Q: The target is a DotI/IcmL/TraM family protein from Escherichia.

Target sequence: MKKTPVSPSPKETPYSAAIAQHQEARLNVAFTRRLLGCNGWLGIALTGAIVINGYLAWKVANPPLAVVASDNGRIIPLPAMNKATYSDADIIDYGARATRANFTLDFVHYREQINARQDSFSDEGFVSYYNALVSSGILEKVKEKRMNLSVLTSSGIIQSKGVLDNGHYAWRVQYPITLRLNGQSTSLPPQNFILTMMIETADPRLKKDGLNITQVITQEPRS

Starting minibinder: SSEEKRKILLRMARLLIQDFGPDNPEEILEFMAEDTKLFKGMNEEEAKEFYEEFLKEVEIVKEAQ

Predicted complex (target, then binder):
């Protein structure tokens, strides 16, 4: 008479199954919470990897600036950055064109339009420009109220010019501007501002026209 | 300089936290990486320092809500 080995699952009473099912549900909830926490950490890590990969891809596509400067054994004469490279009239016209481009946004393409303007700015200038859009409420109206932004500029006035402490020549130009926000069925009243733009000389190998917008400030007109 | 760039990036991050809200920090970083060129020229150490400070800013705003 051969006895089969004792079954490894002899605790299959109705109460055991109920207890196992309850414990499994509790374990699943705890596991799900830990998995959500792990997903949070993975999300942070993945975002960090995206930032690092963006940097590495940029480094491969755009060699370090120091390498370009130090490897320039065929020294190309750079324009003197401490001199006015443009006439006052040309700078006023440049800033007026930049203002029209910077403040023309449609609610469908505004992200691409803002991105397209970044090449005209220093990093600080771009943040200043974005702050002007956010703080004025323009970006909210374009995004959430689906409005189109346009601008009218008057003739600009050079407020000051000269060499900055960083050695670059710069112009501070003021433009009286009128902003218009037009929706599909609603248009807001025109708003008048004084736009102040700081324009500096830049390396023409790195910046189109050898100019860099380093600050944009909008102020309400003094009343 | 590296320190000046980091401060500029954090100013932008604070604006974006204000604009997008603090609940989706990966969306903010994706916007900075894809819709701006602000990360150009950053090395790995600079990216790590910014990321750590960015997460602190997000947590501060979340806790204030």
């Amino acid at each position: 008479m051969k006895k089969t080995p004792v079954s490894p699952s002899p605790k299959e009473t109705p109460y055991s199954a109920a207890i196992a099912q309850h414990q499994e549900a509790r374990l699943n909830v705890a596991f799900t919470r830990r998995l959500l926490g792990c997903n949070g950490w993975l999300g942070i890590a993945l975002t960090g990897a995206i930032v690092i990969n963006g940097y590495l891809a940029w480094k491969v596509a755009n060699p370090p600036l120091a390498v370009v400067a130090s490897d320039n054994g065929r020294i190309i004469p750079l324009p003197a950055m401490n001199k006015a490279t443009y006439s006052d009239a040309d700078i006023i016209d440049y800033g007026a064109r930049a203002t029209r481009a910077n403040f023309t946004l449609d609610f469908v393409h505004y992200r691409e339009q803002i991105n397209a303007r970044q090449d005209s700015f220093s990093d600080e200038g771009f943040v200043s420009y974005y702050n002007a859009l956010v703080s004025s409420g323009i970006l909210e109206k374009v995004k959430e109220k689906r409005m189109n932004l346009s601008v009218l500029t008057s003739s600009g006035i050079i407020q000051s010019k000269g060499v900055l402490d960083n050695g670059h020549y710069a112009w501070r130009v003021q433009y009286p501007i009128t902003l218009r926000l037009n929706g599909q069925s609603t248009s807001l009243p025109p708003q008048n501002f004084i736009l102040t733009m700081m324009i500096e000389t830049a390396d023409p190998r790195l910046k189109k026209d050898g100019l860099n917008i380093t600050q944009v400030i909008t102020q309400e007109p003094r009343s | 300089s590296s320190e000046e760039k980091r401060k500029i990036l954090l100013r932008m991050a604070r604006l974006l936290i204000q604009d997008f809200g603090p609940d989706n920090p990966e969306e903010i970083l994706e916007f900075m990486a894809e819709d701006t060129k602000l990360f150009k020229g950053m090395n790995e150490e600079e990216a790590k320092e910014f990321y750590e400070e960015f997460l602190k800013e997000v947590e501060i705003v979340k806790e204030a809500q």

A: All structures and binding effects described here, however plausible, are computed rather than measured.

Q: What does K5M do to the binder?

A: It is predicted to destabilize the complex greatly. Lys5, on helix 1, forms a salt bridge with the target's Asp123, while the mutant has no reliable binding position. Methionine is uncharged, so the lost pairing is a likely cause.

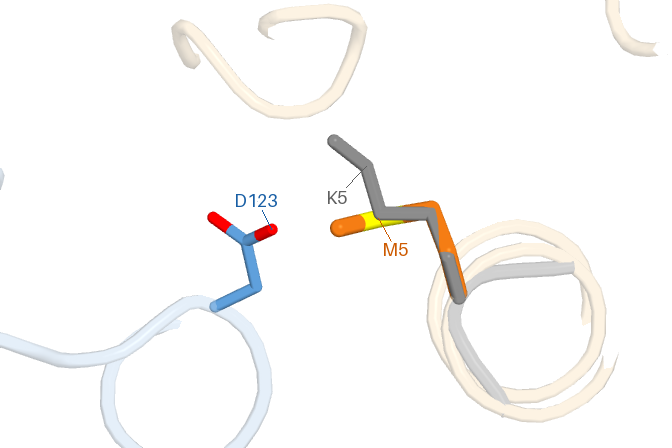
K5M beside the target's Asp123, with the old side chain gray, the new one orange and target residues blue. Only one of the repeated predictions is pictured each time, with dashes for its possible hydrogen bonds; the text counts only contacts that most of the models share.

Q: And D19F?

A: It comes out behind in the prediction. Asp19 hydrogen-bonds to the target's Tyr130 and pairs with its Lys143. Phenylalanine instead rests against Leu139 and Lys143 as the binder shifts, which apparently does not repay the lost polar bonds.

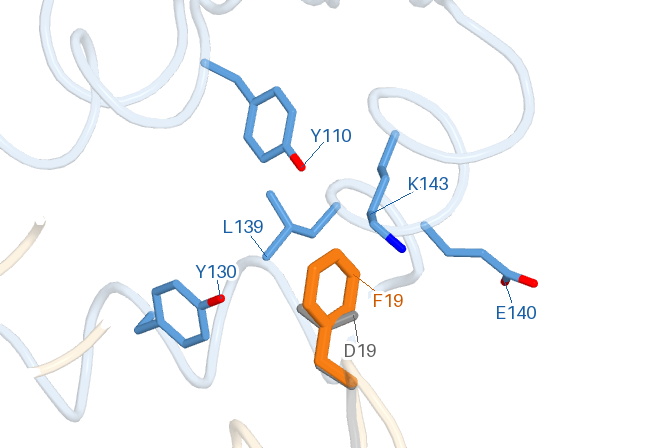
D19F with the target's Tyr130, Leu139 and Lys143.

Q: What about F31D with G41V?

A: This mutant is expected to be a much weaker binder. Phe31, on helix 2, lies against the target's Arg111 and Tyr130, while the loop's Gly41 has no lasting contact. No dependable complex emerges afterward. Losing the ring or restricting the loop could each be responsible.

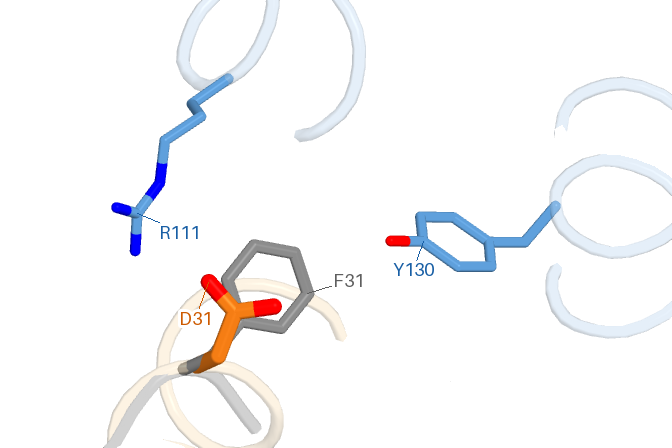
F31D with the target's Arg111 and Tyr130.

Q: How does F31Y fare?

A: It is predicted to be helpful, and the mutant becomes the incumbent, the design that further substitutions build on. The ring stays against the target's Arg111 but trades Tyr130 for packing and a hydrogen bond with Asn115. Tyrosine probably suits this polar spot by adding a hydroxyl while keeping the ring that aspartate lacks. As the binder shifts, its Asp19 replaces its Asp35 in pairing with Arg111.

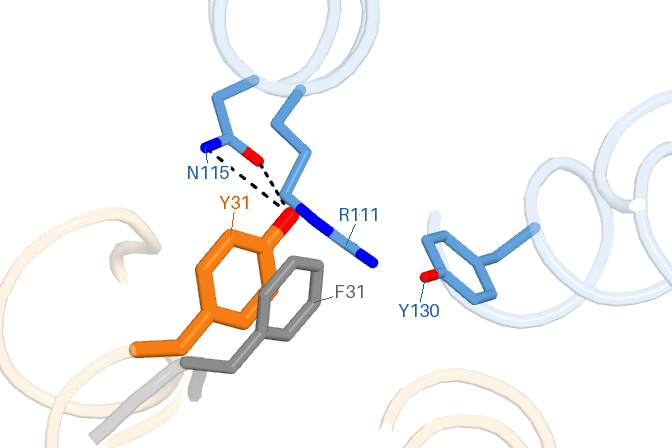
F31Y with the target's Arg111, Asn115 and Tyr130.

Q: What happens with D35N and K62R?

A: The pair comes out far behind the incumbent in the prediction. Binder position 35 hydrogen-bonds to the target's Asn115 both before and after, and position 62 has no steady contact either way. The binder moves and loses a negative charge, but the contacts do not explain so large a drop.

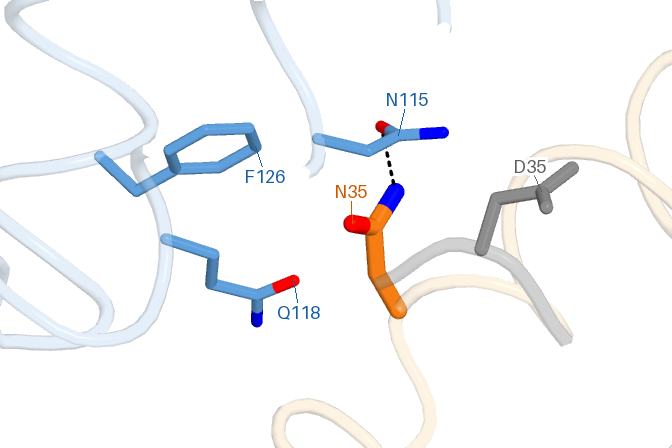
D35N with the target's Asn115, Gln118 and Phe126.

Q: And F20D with K37Q?

A: They are predicted to be very harmful. Phe20 leans on the target's Arg111, while Lys37, in the loop, contacts the target's Gln118 and forms a salt bridge with Asp119. The mutant cannot be placed with confidence, perhaps through lost packing, lost charge or both.

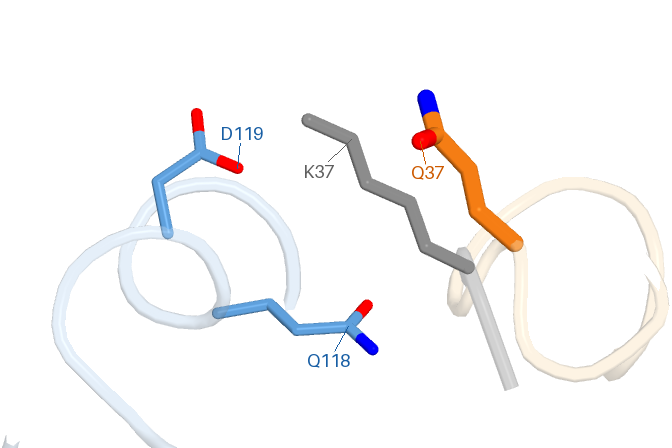
K37Q with the target's Gln118 and Asp119.

Q: What do R11W and Q18Y do together?

A: A far weaker binder is expected. Arg11 only grazes the target's Glu124 and Val127, as Gln18 does its Val134, and the mutant finds no convincing fit. Two bulky rings may be hard to accommodate at this edge of the interface.

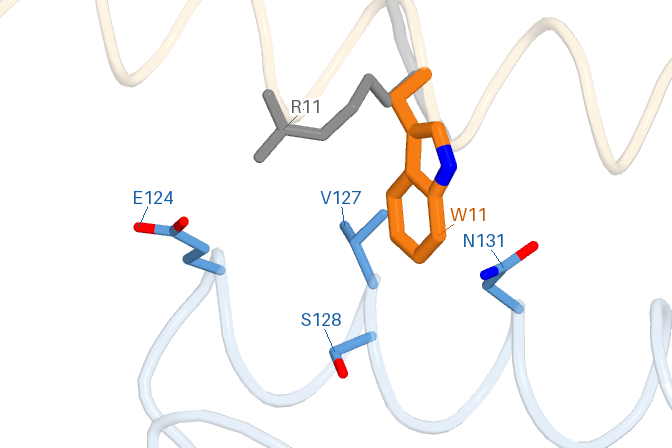
R11W with the target's Glu124, Val127 and Asn131.

Q: How about R11L with M12W?

A: The prediction puts this mutant far behind. Leu11, like the arginine, only skims the target. Trp12 keeps methionine's contacts with the target's Val127 and Tyr130 and adds Phe126, but the binder shifts and its Leu15 leaves the target's Val134. Tryptophan may be too large here, though its effect is not isolated.

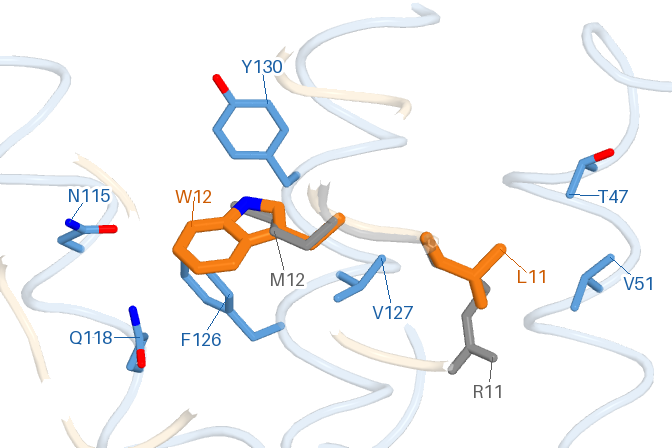
M12W and R11L with the target's Phe126, Val127 and Tyr130.

Q: What does L16F do?

A: It is predicted to destabilize the complex severely. Both side chains sit against the target's Tyr130, but phenylalanine repositions the binder. Despite some new contacts, its Leu15 loses the target's Val134 and its Leu38 loses the target's Asp123. The larger ring seems to disturb the fit around it.

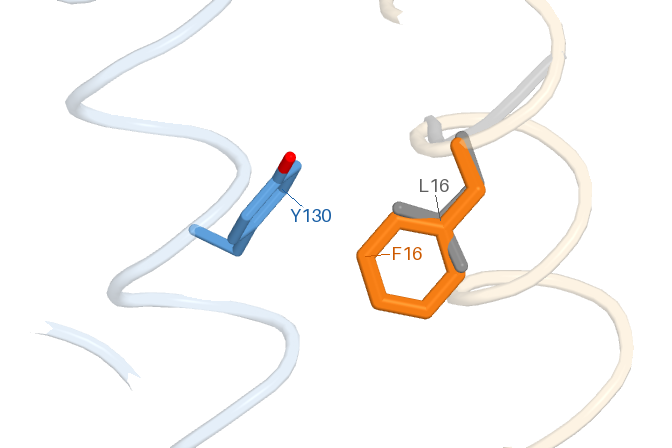
L16F with the target's Tyr130.

Q: And K37E?

A: It is predicted to be very harmful. Lys37 contacts the target's Gln118 and pairs with its Asp119, whereas the mutant has no trustworthy placement. Glutamate probably turns that attraction into repulsion.

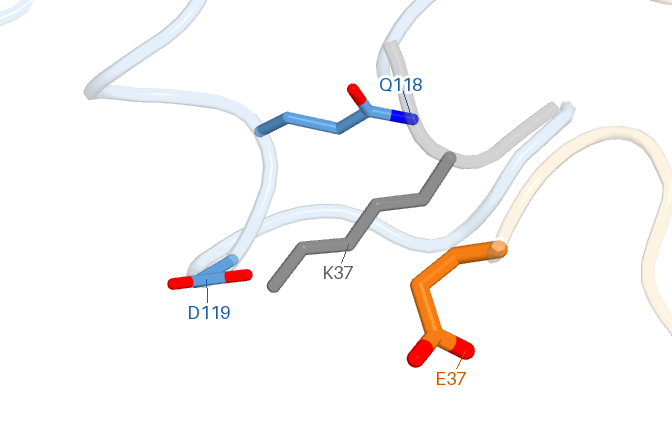
K37E with the target's Gln118 and Asp119.

Q: What about L15F with D35N?

A: This mutant is expected to be a much weaker binder. Leu15 nestles among the target's Tyr130, Asn131 and Val134, and Asp35 has a backbone hydrogen bond with its Asn115. Afterward the binding position is uncertain. Phenylalanine may crowd the site, but D35N also belongs to an earlier losing pair.

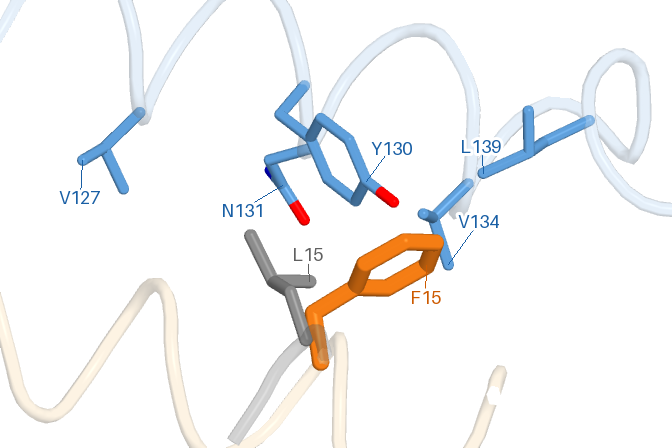
L15F with the target's Tyr130, Asn131 and Val134.

Q: How do R11K and L38E fare?

A: They come out far behind in the prediction. Arg11 has only marginal contact, Leu38 lies against the target's Asp123, and the mutant has no well-defined docking. Since lysine preserves the charge at position 11, the likelier cause is a glutamate placed beside that aspartate.

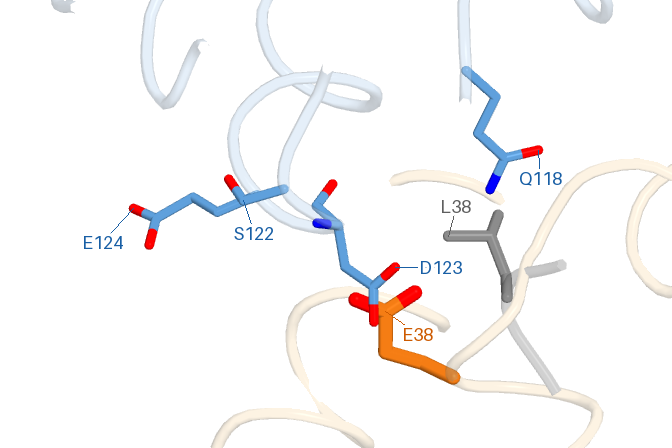
L38E with the target's Asp123 and Glu124.

Q: And T36L with K62R?

A: The pair is predicted to stabilize the complex, and both join F31Y in the incumbent. Thr36 only brushes the target's Asn115, Gln118 and Phe126, whereas Leu36 packs against the last two and makes a backbone hydrogen bond with Gln118. In the shifted binder, Met12 reaches Phe126 too, and Lys37 lets go of Gln118. Position 62 still has no steady contact, so leucine's larger nonpolar surface is a plausible explanation, though no mutant isolates it.

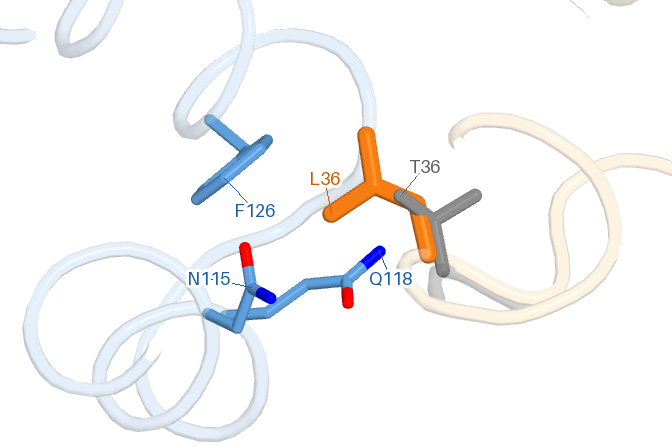
T36L with the target's Asn115, Gln118 and Phe126.

Q: What happens with L15V and P25V?

A: This mutant is expected to be a stronger binder and becomes the incumbent. Val15 keeps the target's Tyr130 and Asn131 and regains Val134, a contact lost in the previous step. Binder position 25 moves from the target's Leu27 to its Trp41. A compact valine may let helix 1 settle better, and replacing proline may alter the start of helix 2, but the two effects cannot be separated.

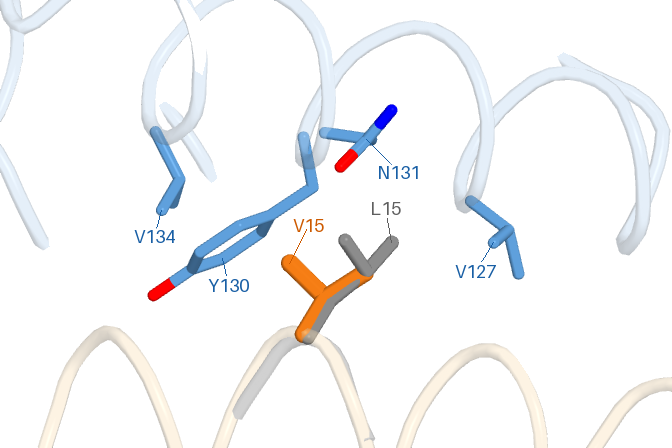
L15V with the target's Tyr130, Asn131 and Val134.

Q: How about L36Q with K40W?

A: They are predicted to destabilize the complex greatly. Leu36 rests on the target's Gln118 and Phe126, Lys40 has no lasting contact, and the mutant lacks a reliable fit. Polar glutamine may suit Phe126 poorly, although tryptophan in the loop could also interfere.

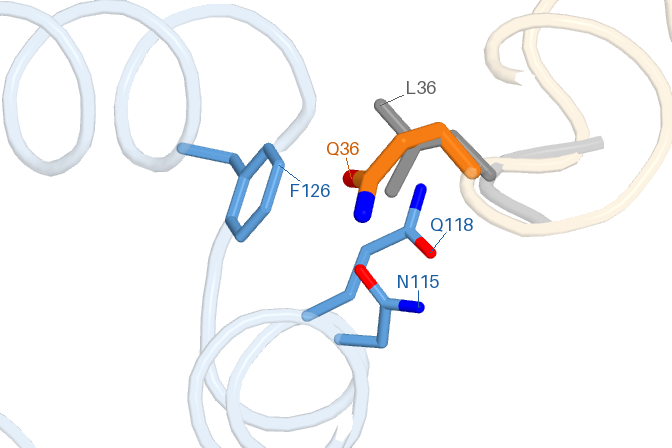
L36Q with the target's Asn115, Gln118 and Phe126.

Q: And V15I with F20Q?

A: The pair comes out behind in the prediction. Ile15 touches the same target residues as valine, but Gln20 scarcely reaches the target's Arg111, which Phe20 lies against. The binder shifts, and its Asp19 loses the salt bridge to Arg111 and its packing on the target's Tyr130. That suggests the missing ring matters, without clearing isoleucine.

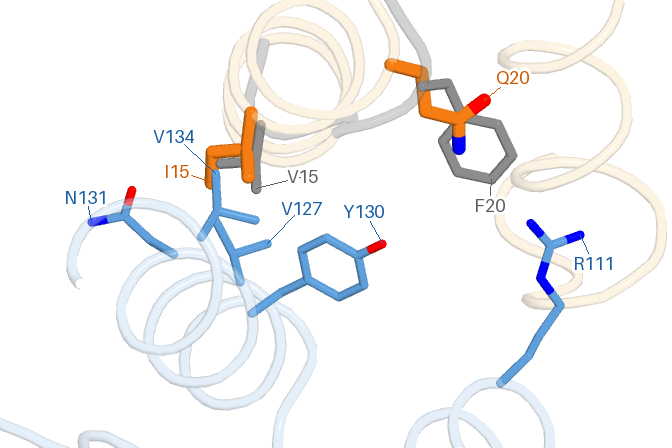
V15I and F20Q with the target's Arg111, Tyr130, Asn131 and Val134.

Q: Which design is best overall?

A: The one carrying L15V, P25V, F31Y, T36L and K62R. It is expected to be a much stronger binder than the starting design, and its interface is predicted with confidence.

Final sequence: SSEEKRKILLRMARVLIQDFGPDNVEEILEYMAEDLKLFKGMNEEEAKEFYEEFLKEVEIVREAQ

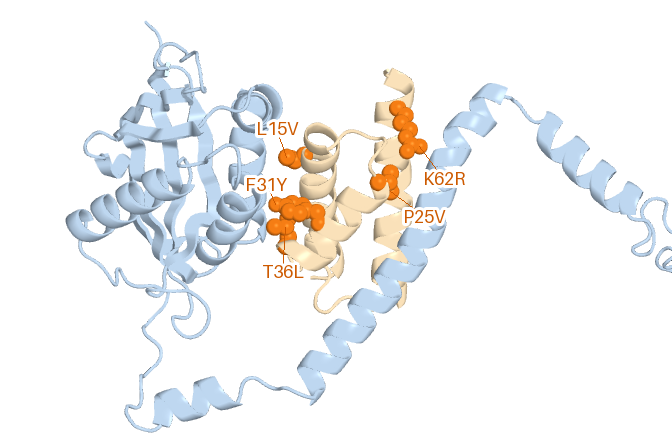
The final complex, with the target pale blue, the binder pale orange and side chains that differ from the start as orange spheres.

Q: What does this target want from a binder?

A: The predictions favor moderately sized nonpolar side chains on the target patch formed by Phe126, Val127, Tyr130 and Val134, supplied by the binder's Met12, Val15, Leu16 and Leu36. Beside it, they favor an acid at binder position 19 to pair with the target's Arg111 and Lys143, a tyrosine at 31 to hydrogen-bond to its Asn115, and probably a ring at 20 against its Arg111. The binder's Val25, Leu55, Val58 and Arg62 also gather on the target's Trp41, though no mutant tests that patch alone.

The predictions also favor keeping the binder's Lys5 and Lys37, which pair with target aspartates in earlier designs, although neither is among the final contacts. They disfavor phenylalanine at 16 or 19 and an acid at 37. Less certainly, because the evidence comes from paired substitutions, they argue against bulky rings at 11, 12, 15 and 18, an acid at 31 or 38, and polar side chains at 20 or 36.